Q: What is the starting design, and how does it sit on its target?

The target, the archaeal DNA-binding protein Maeo_0998: MDIEEIKRQKMMELQQQQAQGAPNPEEIQQQQEQERAAYEAQKKQIMKKILSEEARHRLSNIKMVKPEFAEQVEMQLIQLAQSGRLPIPVSDEYFKTLLDQLYTMGSAKKKRDIKFVRK

The starting nanobody: QVQLQESGGGLEQPGGSLRLSCATSGVIFNVLQMGWYRQAPGKQRELVATFLGKDIIYYADFVEGRFTISRDNAKNTVYLQMNGLRPEDTAVYYCHALELLPGMPGFRDYWGQGTQVTVSS

Here is the predicted structure of the unmutated complex.
């Protein structure tokens, strides 16, 4: 058993211990905050590997203004990277192309789903 | 039904040239990538050159200016002009398209059957 397997088993044991008792509201809130922080930290590290510095700054700006869209972008980037479809590091130029396509798809879907009014 | 059909592979001498063609039948709506991968025996498939969206072109570092990707939208055809061929360019070359799908996250690959390029040593 290698060291990574031992670490994995220990993590699962800790999760199992947490699930055995009924946590009070304060423990539930603290668990959710820890999970959210870990999730965001993991995504930040992944984005450092995938995106050029310029593209990361652009994503950070998008996250401030449109956090839900930024989340969609991050998940799409992760899937493409895991599948080996990105020329890593993703240049800011290519990142803008991806953003434009994702935004256009979202706009077209929103237009289809909502538009029943004609001129 | 979308189909990609490559042609133009063959046997060449070092320093020679080949032009690969990939004809697309059917419609792909949100194309993020359209280009070429290759797979040498015993190696993983690797990106050679691709259009990224409408106007951006990516070349892998190993291309070193020797290959040129182009397209004819009227014929729904993408080309790879390969000059200065080397024995290490020997591989099956695959036409590839990547479609972004509605929903999150989602994409679809389209692959041709491949065309063999062999460069003698």
């Amino acid at each position: 058993m290698d060291i990574e397997e031992i670490k994995r088993q220990k993590m699962m044991e800790l999760q199992q211990q947490q699930a055995q008792g009924a946590p009070n509201p304060e423990e539930i809130q603290q668990q959710q905050e820890q999970e959210r922080a870990a999730y965001e930290a993991q995504k930040k590290q992944i984005m450092k590997k995938i995106l050029s510095e310029e593209a990361r700054h652009r994503l950070s700006n998008i996250k401030m203004v449109k956090p839900e869209f930024a989340e969609q972008v991050e998940m799409q980037l992760i899937q493409l990277a895991q599948s080996g479809r990105l020329p890593i590091p993703v240049s800011d130029e290519y990142f803008k192309t991806l953003l434009d396509q994702l935004y256009t798809m979202g706009s077209a879907k929103k237009k289809r789903d909502i538009k029943f009014v004609r001129k | 039904q979308v189909q990609l059909q490559e042609s133009g592979g063959g046997l060449e001498q070092p320093g020679g040239s080949l032009r690969l063609s990939c004809a697309t039948s059917g419609v792909i709506f949100n194309v993020l990538q359209m280009g070429w991968y290759r797979q040498a025996p015993g190696k993983q498939r690797e990106l050679v050159a691709t259009f990224l969206g409408k106007d951006i072109i990516y070349y892998a570092d190993f291309v070193e200016g020797r290959f040129t990707i182009s397209r004819d939208n009227a014929k729904n055809t993408v080309y790879l002009q390969m000059n200065g061929l080397r024995p290490e360019d020997t591989a099956v070359y695959y036409c590839h398209a990547l479609e972004l799908l509605p929903g999150m996250p989602g994409f679809r690959d389209y692959w041709g059957q491949g065309t063999q390029v062999t460069v003698s040593s």

A: Its binding loops rest mainly on target helices. CDR1 meets target Y94, L98 and Q101, CDR2 meets P87, E93 and Y94, and CDR3 stretches from Q72 to R85 and across to M105. Numbering is sequential along each chain, not by an antibody scheme. All structures and shifts in binding here are computed, with no measurement to confirm them. Each candidate is compared with the reference, the best design so far.

Q: What about binder edits N30F, V31K, Y58L and P105F? The old residues touch target M105, Q101, P87 and the M75/Q76/Q79 patch, respectively.

A: The candidate is predicted to bind far more weakly. No reliable pose emerges, so no single edit can be blamed.

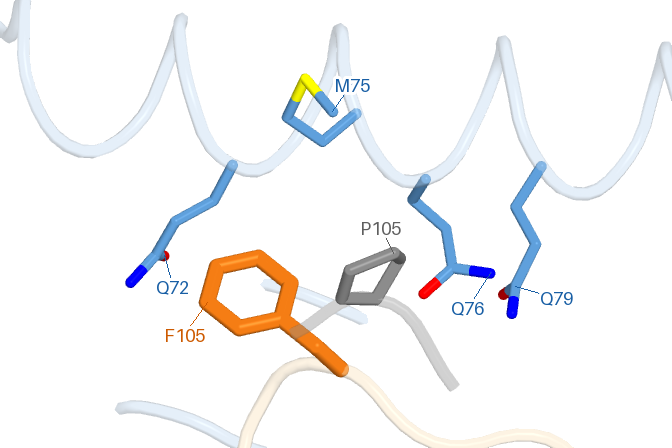
P105F overlaid on the earlier pose near target M75, Q76 and Q79, with the old side chain gray, the new orange and target residues blue. Only one of the repeated predictions is pictured each time, with dashes for its possible hydrogen bonds; only those that persist from model to model count as bonds in the text.

Q: And V31L, L52D, I56L and P105G? The originals contact target Q101, P87/Y94, E93 and M75/Q76/Q79.

A: Much weaker binding is predicted, with no dependable pose. Burying aspartate where leucine packed could be costly, though that is not isolated.

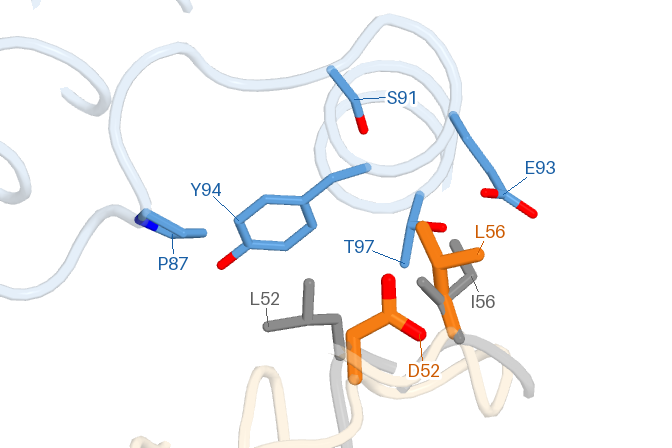
I56L and L52D overlaid on the earlier pose near target P87, E93 and Y94.

Q: Next come V31H, L32E, G53S and L101F. V31's backbone bonds to target Q101, L32 packs against target Y94 and L98, and the others graze target T97 and M105.

A: This too is predicted to bind far more weakly, and its placement is uncertain. Glutamate may suit that hydrophobic patch poorly.

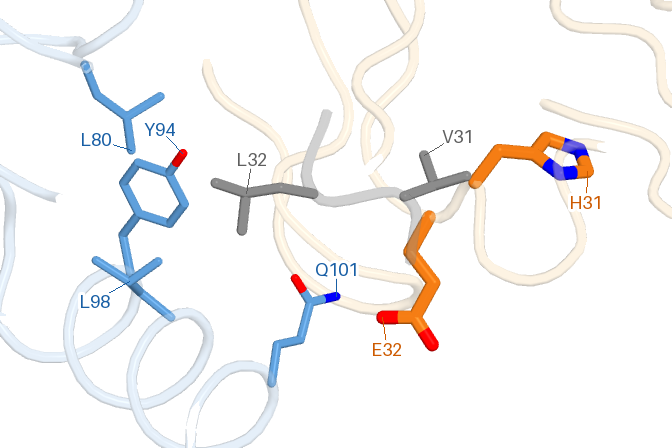
L32E and V31H overlaid on the earlier pose near target Y94, L98 and Q101.

Q: What of L32F, L52V, M104F and F107Y? On the target, these positions touch Y94/L98, P87/Y94, Q72 and Q79/L80/S83/R85.

A: The candidate is predicted to bind more tightly and becomes the reference. F32 adds target T97 and Q101, F104 adds F69 and L102, and V52 keeps only Y94. Y107 leaves target R85 but hydrogen-bonds to S83, while binder N30 gains a backbone bond to target Q101. The new rings plausibly cover more surface, but credit is shared.

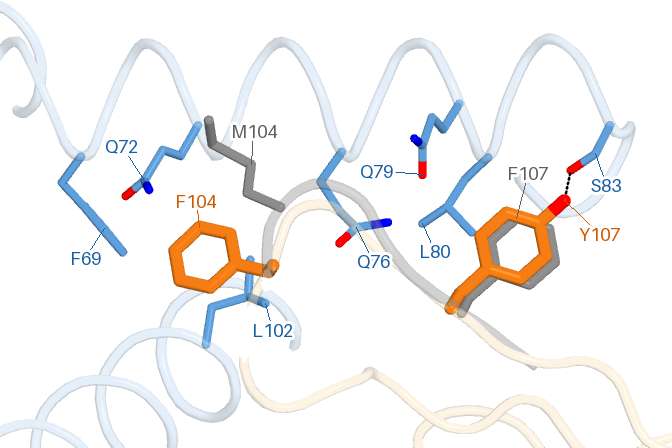
F107Y and M104F among target F69, Q72, Q79, L80, S83 and L102.

Q: F32 now lies against target Y94, T97, L98 and Q101. What does F32A do?

A: Predicted binding becomes far weaker. Alanine only brushes target Q101, and the N30 bond and F104's contact with target F69 vanish. Bulk here seems to steady the wider interface.

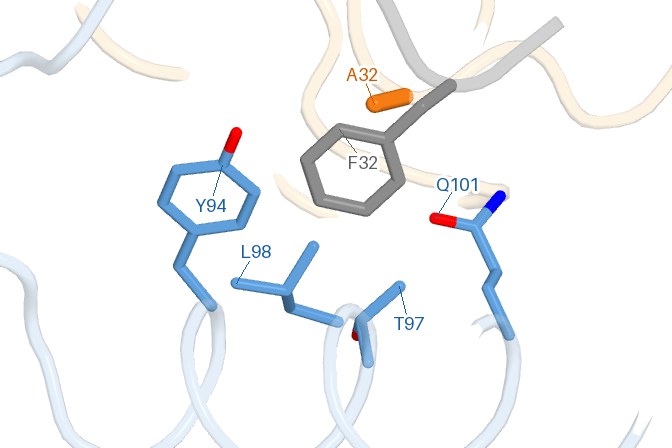
F32A beside target Y94, T97, L98 and Q101.

Q: And Y107L, where tyrosine packs against target Q79 and L80 and bonds to S83?

A: It is predicted to bind more weakly. Leucine keeps that packing but not the bond; binder L98 also loses target L80, and F104 loses F69. The ring, its hydroxyl or both probably help.

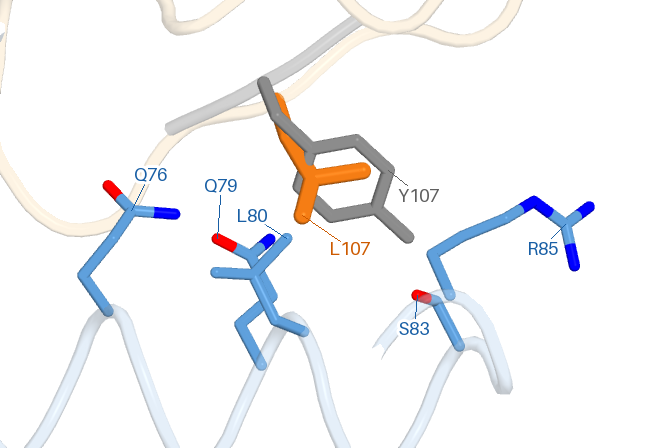
Y107L near target Q79, L80 and S83.

Q: Consider I56P, G106E, Y107R and D109T. I56 touches target E93, G106's backbone bonds to Q76, Y107 meets Q79/L80/S83, and D109 forms a salt bridge with R85.

A: The prediction is much weaker binding, without a trustworthy pose. Trading an acid for a base near target R85 may be unfavorable, among other possible causes.

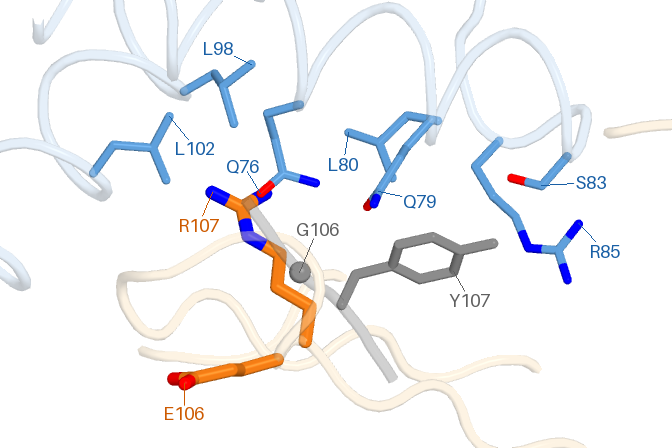
Y107R and G106E overlaid on the earlier pose near target Q76, Q79, S83 and R85.

Q: What if F32E alone replaces the ring on target Y94, T97, L98 and Q101?

A: It is predicted to bind far more weakly, and no pose is convincing. A carboxylate likely gives up water there and gets little in return.

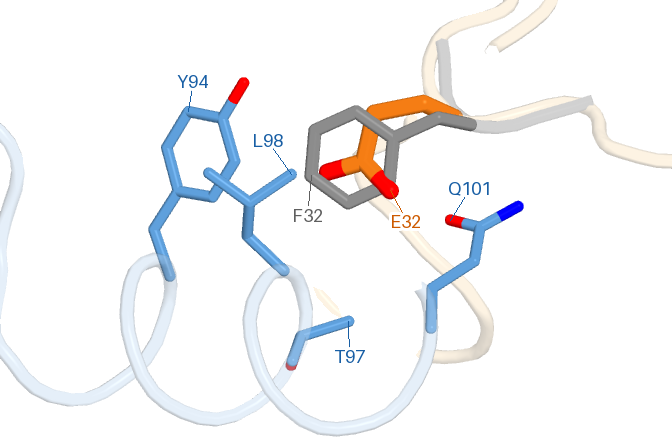
F32E with target Y94, T97, L98 and Q101.

Q: How about V31L, F32L, V52L and D55R? V31 bonds to target Q101, F32 covers the Y94 patch, V52 touches Y94, and D55 has no lasting contact.

A: Far weaker binding is expected. L31 and L52 keep those contacts and R55 makes none, but L32 loses target T97 and Q101. The N30 bond and F104's contact with target F69 also go. Reduced packing may contribute, though the cause is unresolved.

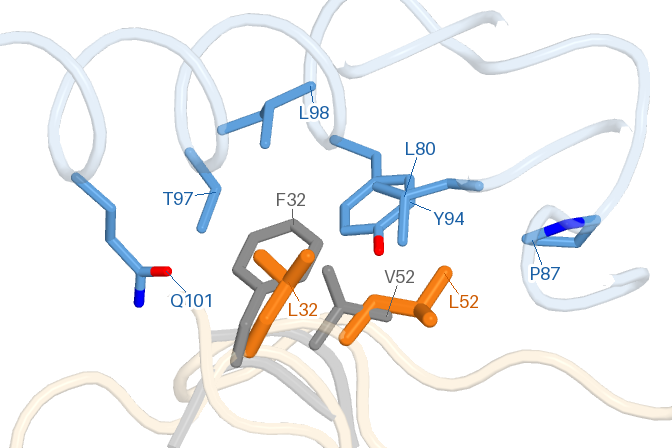
F32L and V52L near target Y94, T97, L98 and Q101.

Q: And F32Y, Q33K, L100A and P105L? F32 covers the same patch, Q33 bonds to target Y94 and R85's backbone, L100 meets target L98/Q101/L102/M105, and P105 meets M75/Q76.

A: This candidate is predicted to bind much more weakly, with no settled pose. Lost hydrogen bonds and lost packing could both matter.

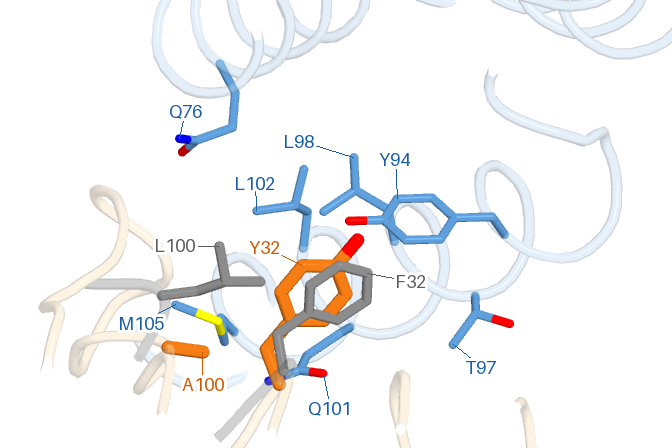
F32Y and L100A overlaid on the earlier pose near target Y94, L98, Q101 and M105.

Q: What does P105D do alone, given the proline's contact with target M75 and Q76?

A: Predicted binding is about unchanged. Aspartate makes no lasting contact and G106's bond goes, but binder P102 gains target M105 and F104 gains V73. The loop apparently compensates, and the reference stays.

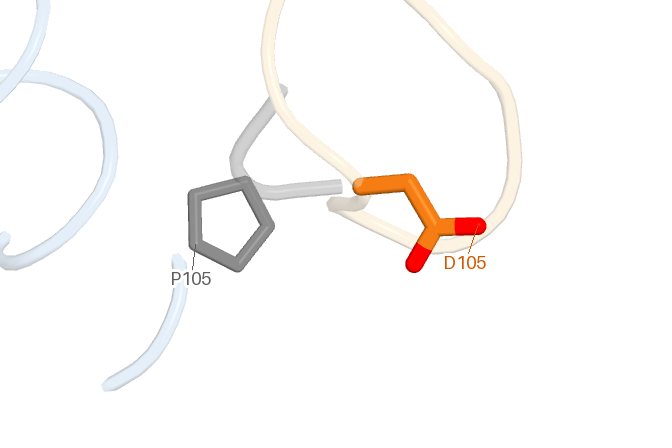
P105D, with the old binder overlaid on the new pose and no target residue close enough to draw.

Q: Then V31T, L100K, F104Y and G106E? V31 and G106 bond to target Q101 and Q76, L100 packs around target L102, and F104 meets F69/Q72/L102.

A: Binding is predicted to be far weaker, and the pose is unreliable. Lysine amid hydrophobic side chains is one suspect.

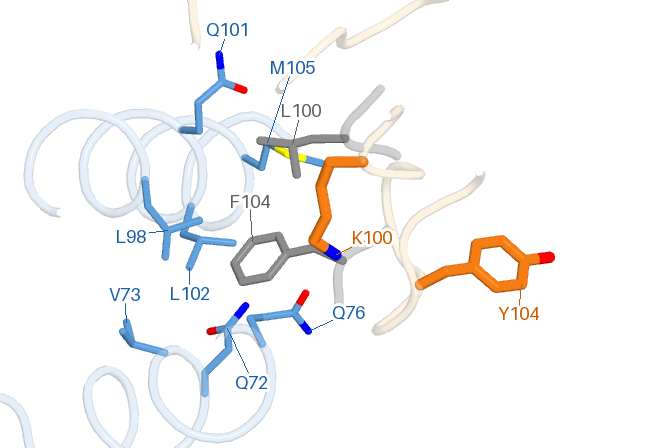
L100K and F104Y near target Q72, L98, L102 and M105.

Q: I56 touches target E93. What about I56L?

A: It is predicted to bind more tightly and becomes the new reference. Leucine reaches target Y94 as well as E93, and V52 gains T97. Branching farther from the backbone seems to fit better.

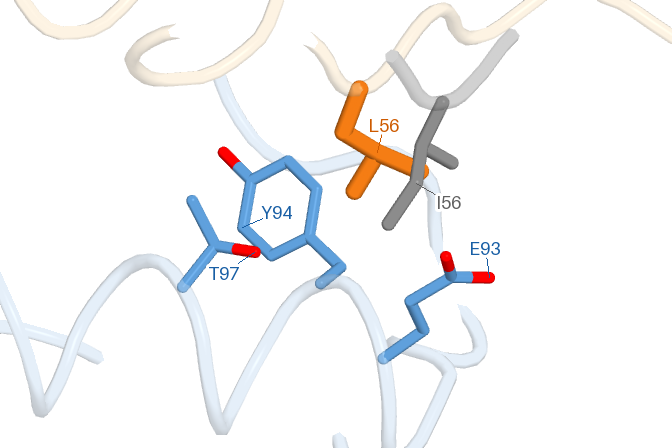
I56L beside target E93, Y94 and T97.

Q: And F29K, V31L, F32L and Y107F? The old residues meet target R112, Q101, the Y94 patch and Q79/L80/S83.

A: Little changes in predicted binding, so the reference stays. K29 loses target R112, L31 keeps its bond, L32 loses T97, and F107 packs against S83 and R85 without the hydrogen bond. N30's bond and F104's contact with target F69 go, while L100 gains Q76 and L102, perhaps offsetting the losses. Leucine at 32 is thus tolerable in some combinations.

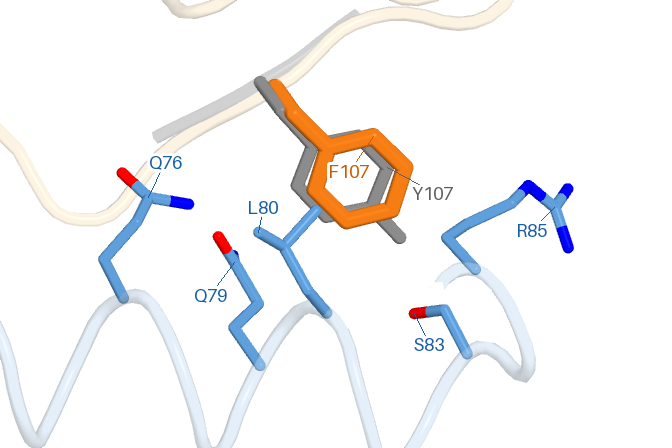
Y107F near target Q79, L80, S83 and R85.

Q: F32Y alone adds a hydroxyl to the ring on target Y94, T97, L98 and Q101. What happens?

A: The candidate is predicted to bind far more weakly. The pose moves, leaving tyrosine just grazing target Q101. The site probably lacks room or a partner for the hydroxyl.

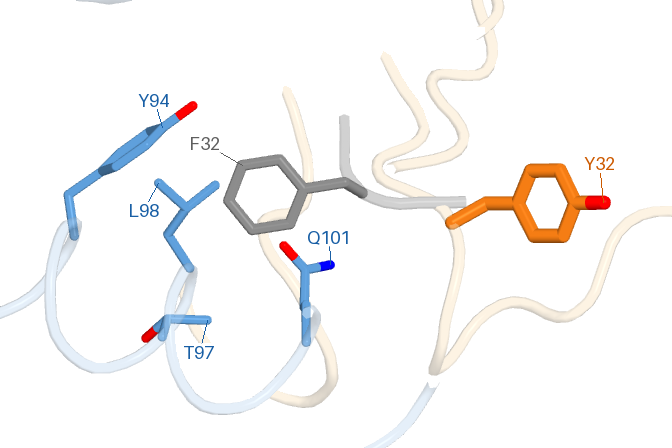
F32Y with target Y94, T97, L98 and Q101.

Q: What about I28L, at a residue with no lasting target contact?

A: Much weaker binding is predicted, with no reliable pose. Contacts do not explain this; isoleucine may support CDR1's shape.

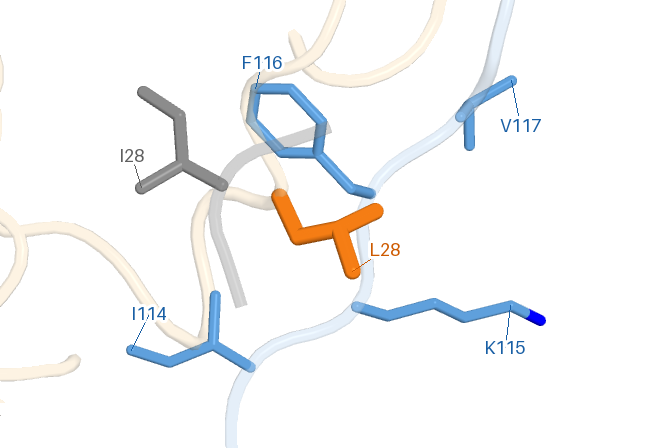
I28L overlaid on the earlier pose near target I114, K115, F116 and V117.

Q: And V31I, where the backbone bonds to target Q101?

A: It is predicted to bind about as tightly. The bond survives, presumably because it does not involve the side chain.

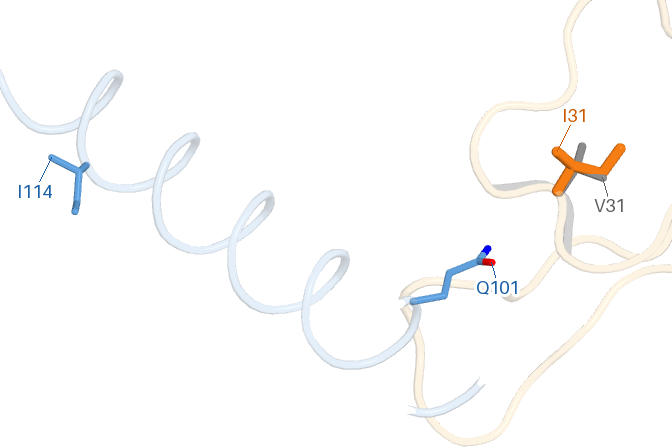
V31I near target Q101 and I114.

Q: F29 rests against target R112. What does F29Q do?

A: Predicted binding holds roughly level. Glutamine loses that contact and L100 gains target L102, suggesting the ring is dispensable.

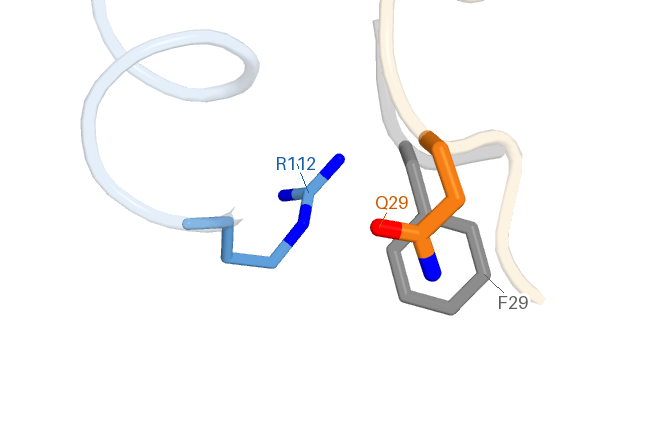
F29Q near target R112.

Q: Which design is best overall?

A: The one carrying L32F, L52V, I56L, M104F and F107Y. It is predicted to bind far more tightly than the start, with a confidently modelled interface.

Its sequence: QVQLQESGGGLEQPGGSLRLSCATSGVIFNVFQMGWYRQAPGKQRELVATFVGKDLIYYADFVEGRFTISRDNAKNTVYLQMNGLRPEDTAVYYCHALELLPGFPGYRDYWGQGTQVTVSS

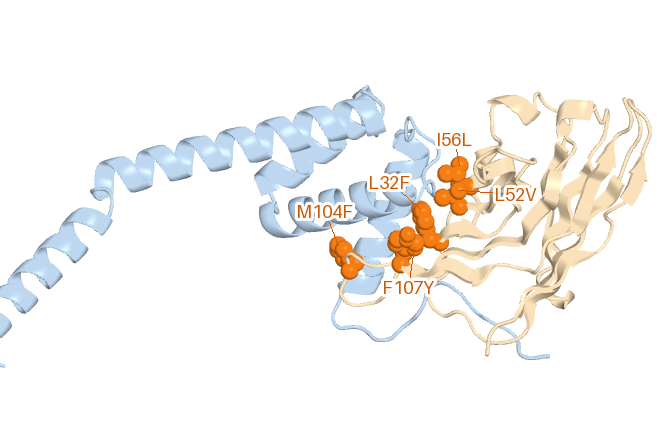
The final complex, with the target pale blue, the binder pale orange and side chains differing from the start as orange spheres.

Q: What does this target want from a binder?

A: The predictions favor hydrophobic packing flanked by polar bonds. Phenylalanine at binder 32 suits target Y94, T97, L98 and Q101, leucine at 56 suits E93 and Y94, and an aromatic ring at 107 suits Q79, L80 and S83. The best design also packs V52, L100 and F104 and keeps Q33's hydrogen bonds and D109's salt bridge, though no single edit tests these. Binder positions 29, 31 and 105 allow some variation. The predictions argue against alanine, glutamate or tyrosine at 32, and against leucine at 107 or 28.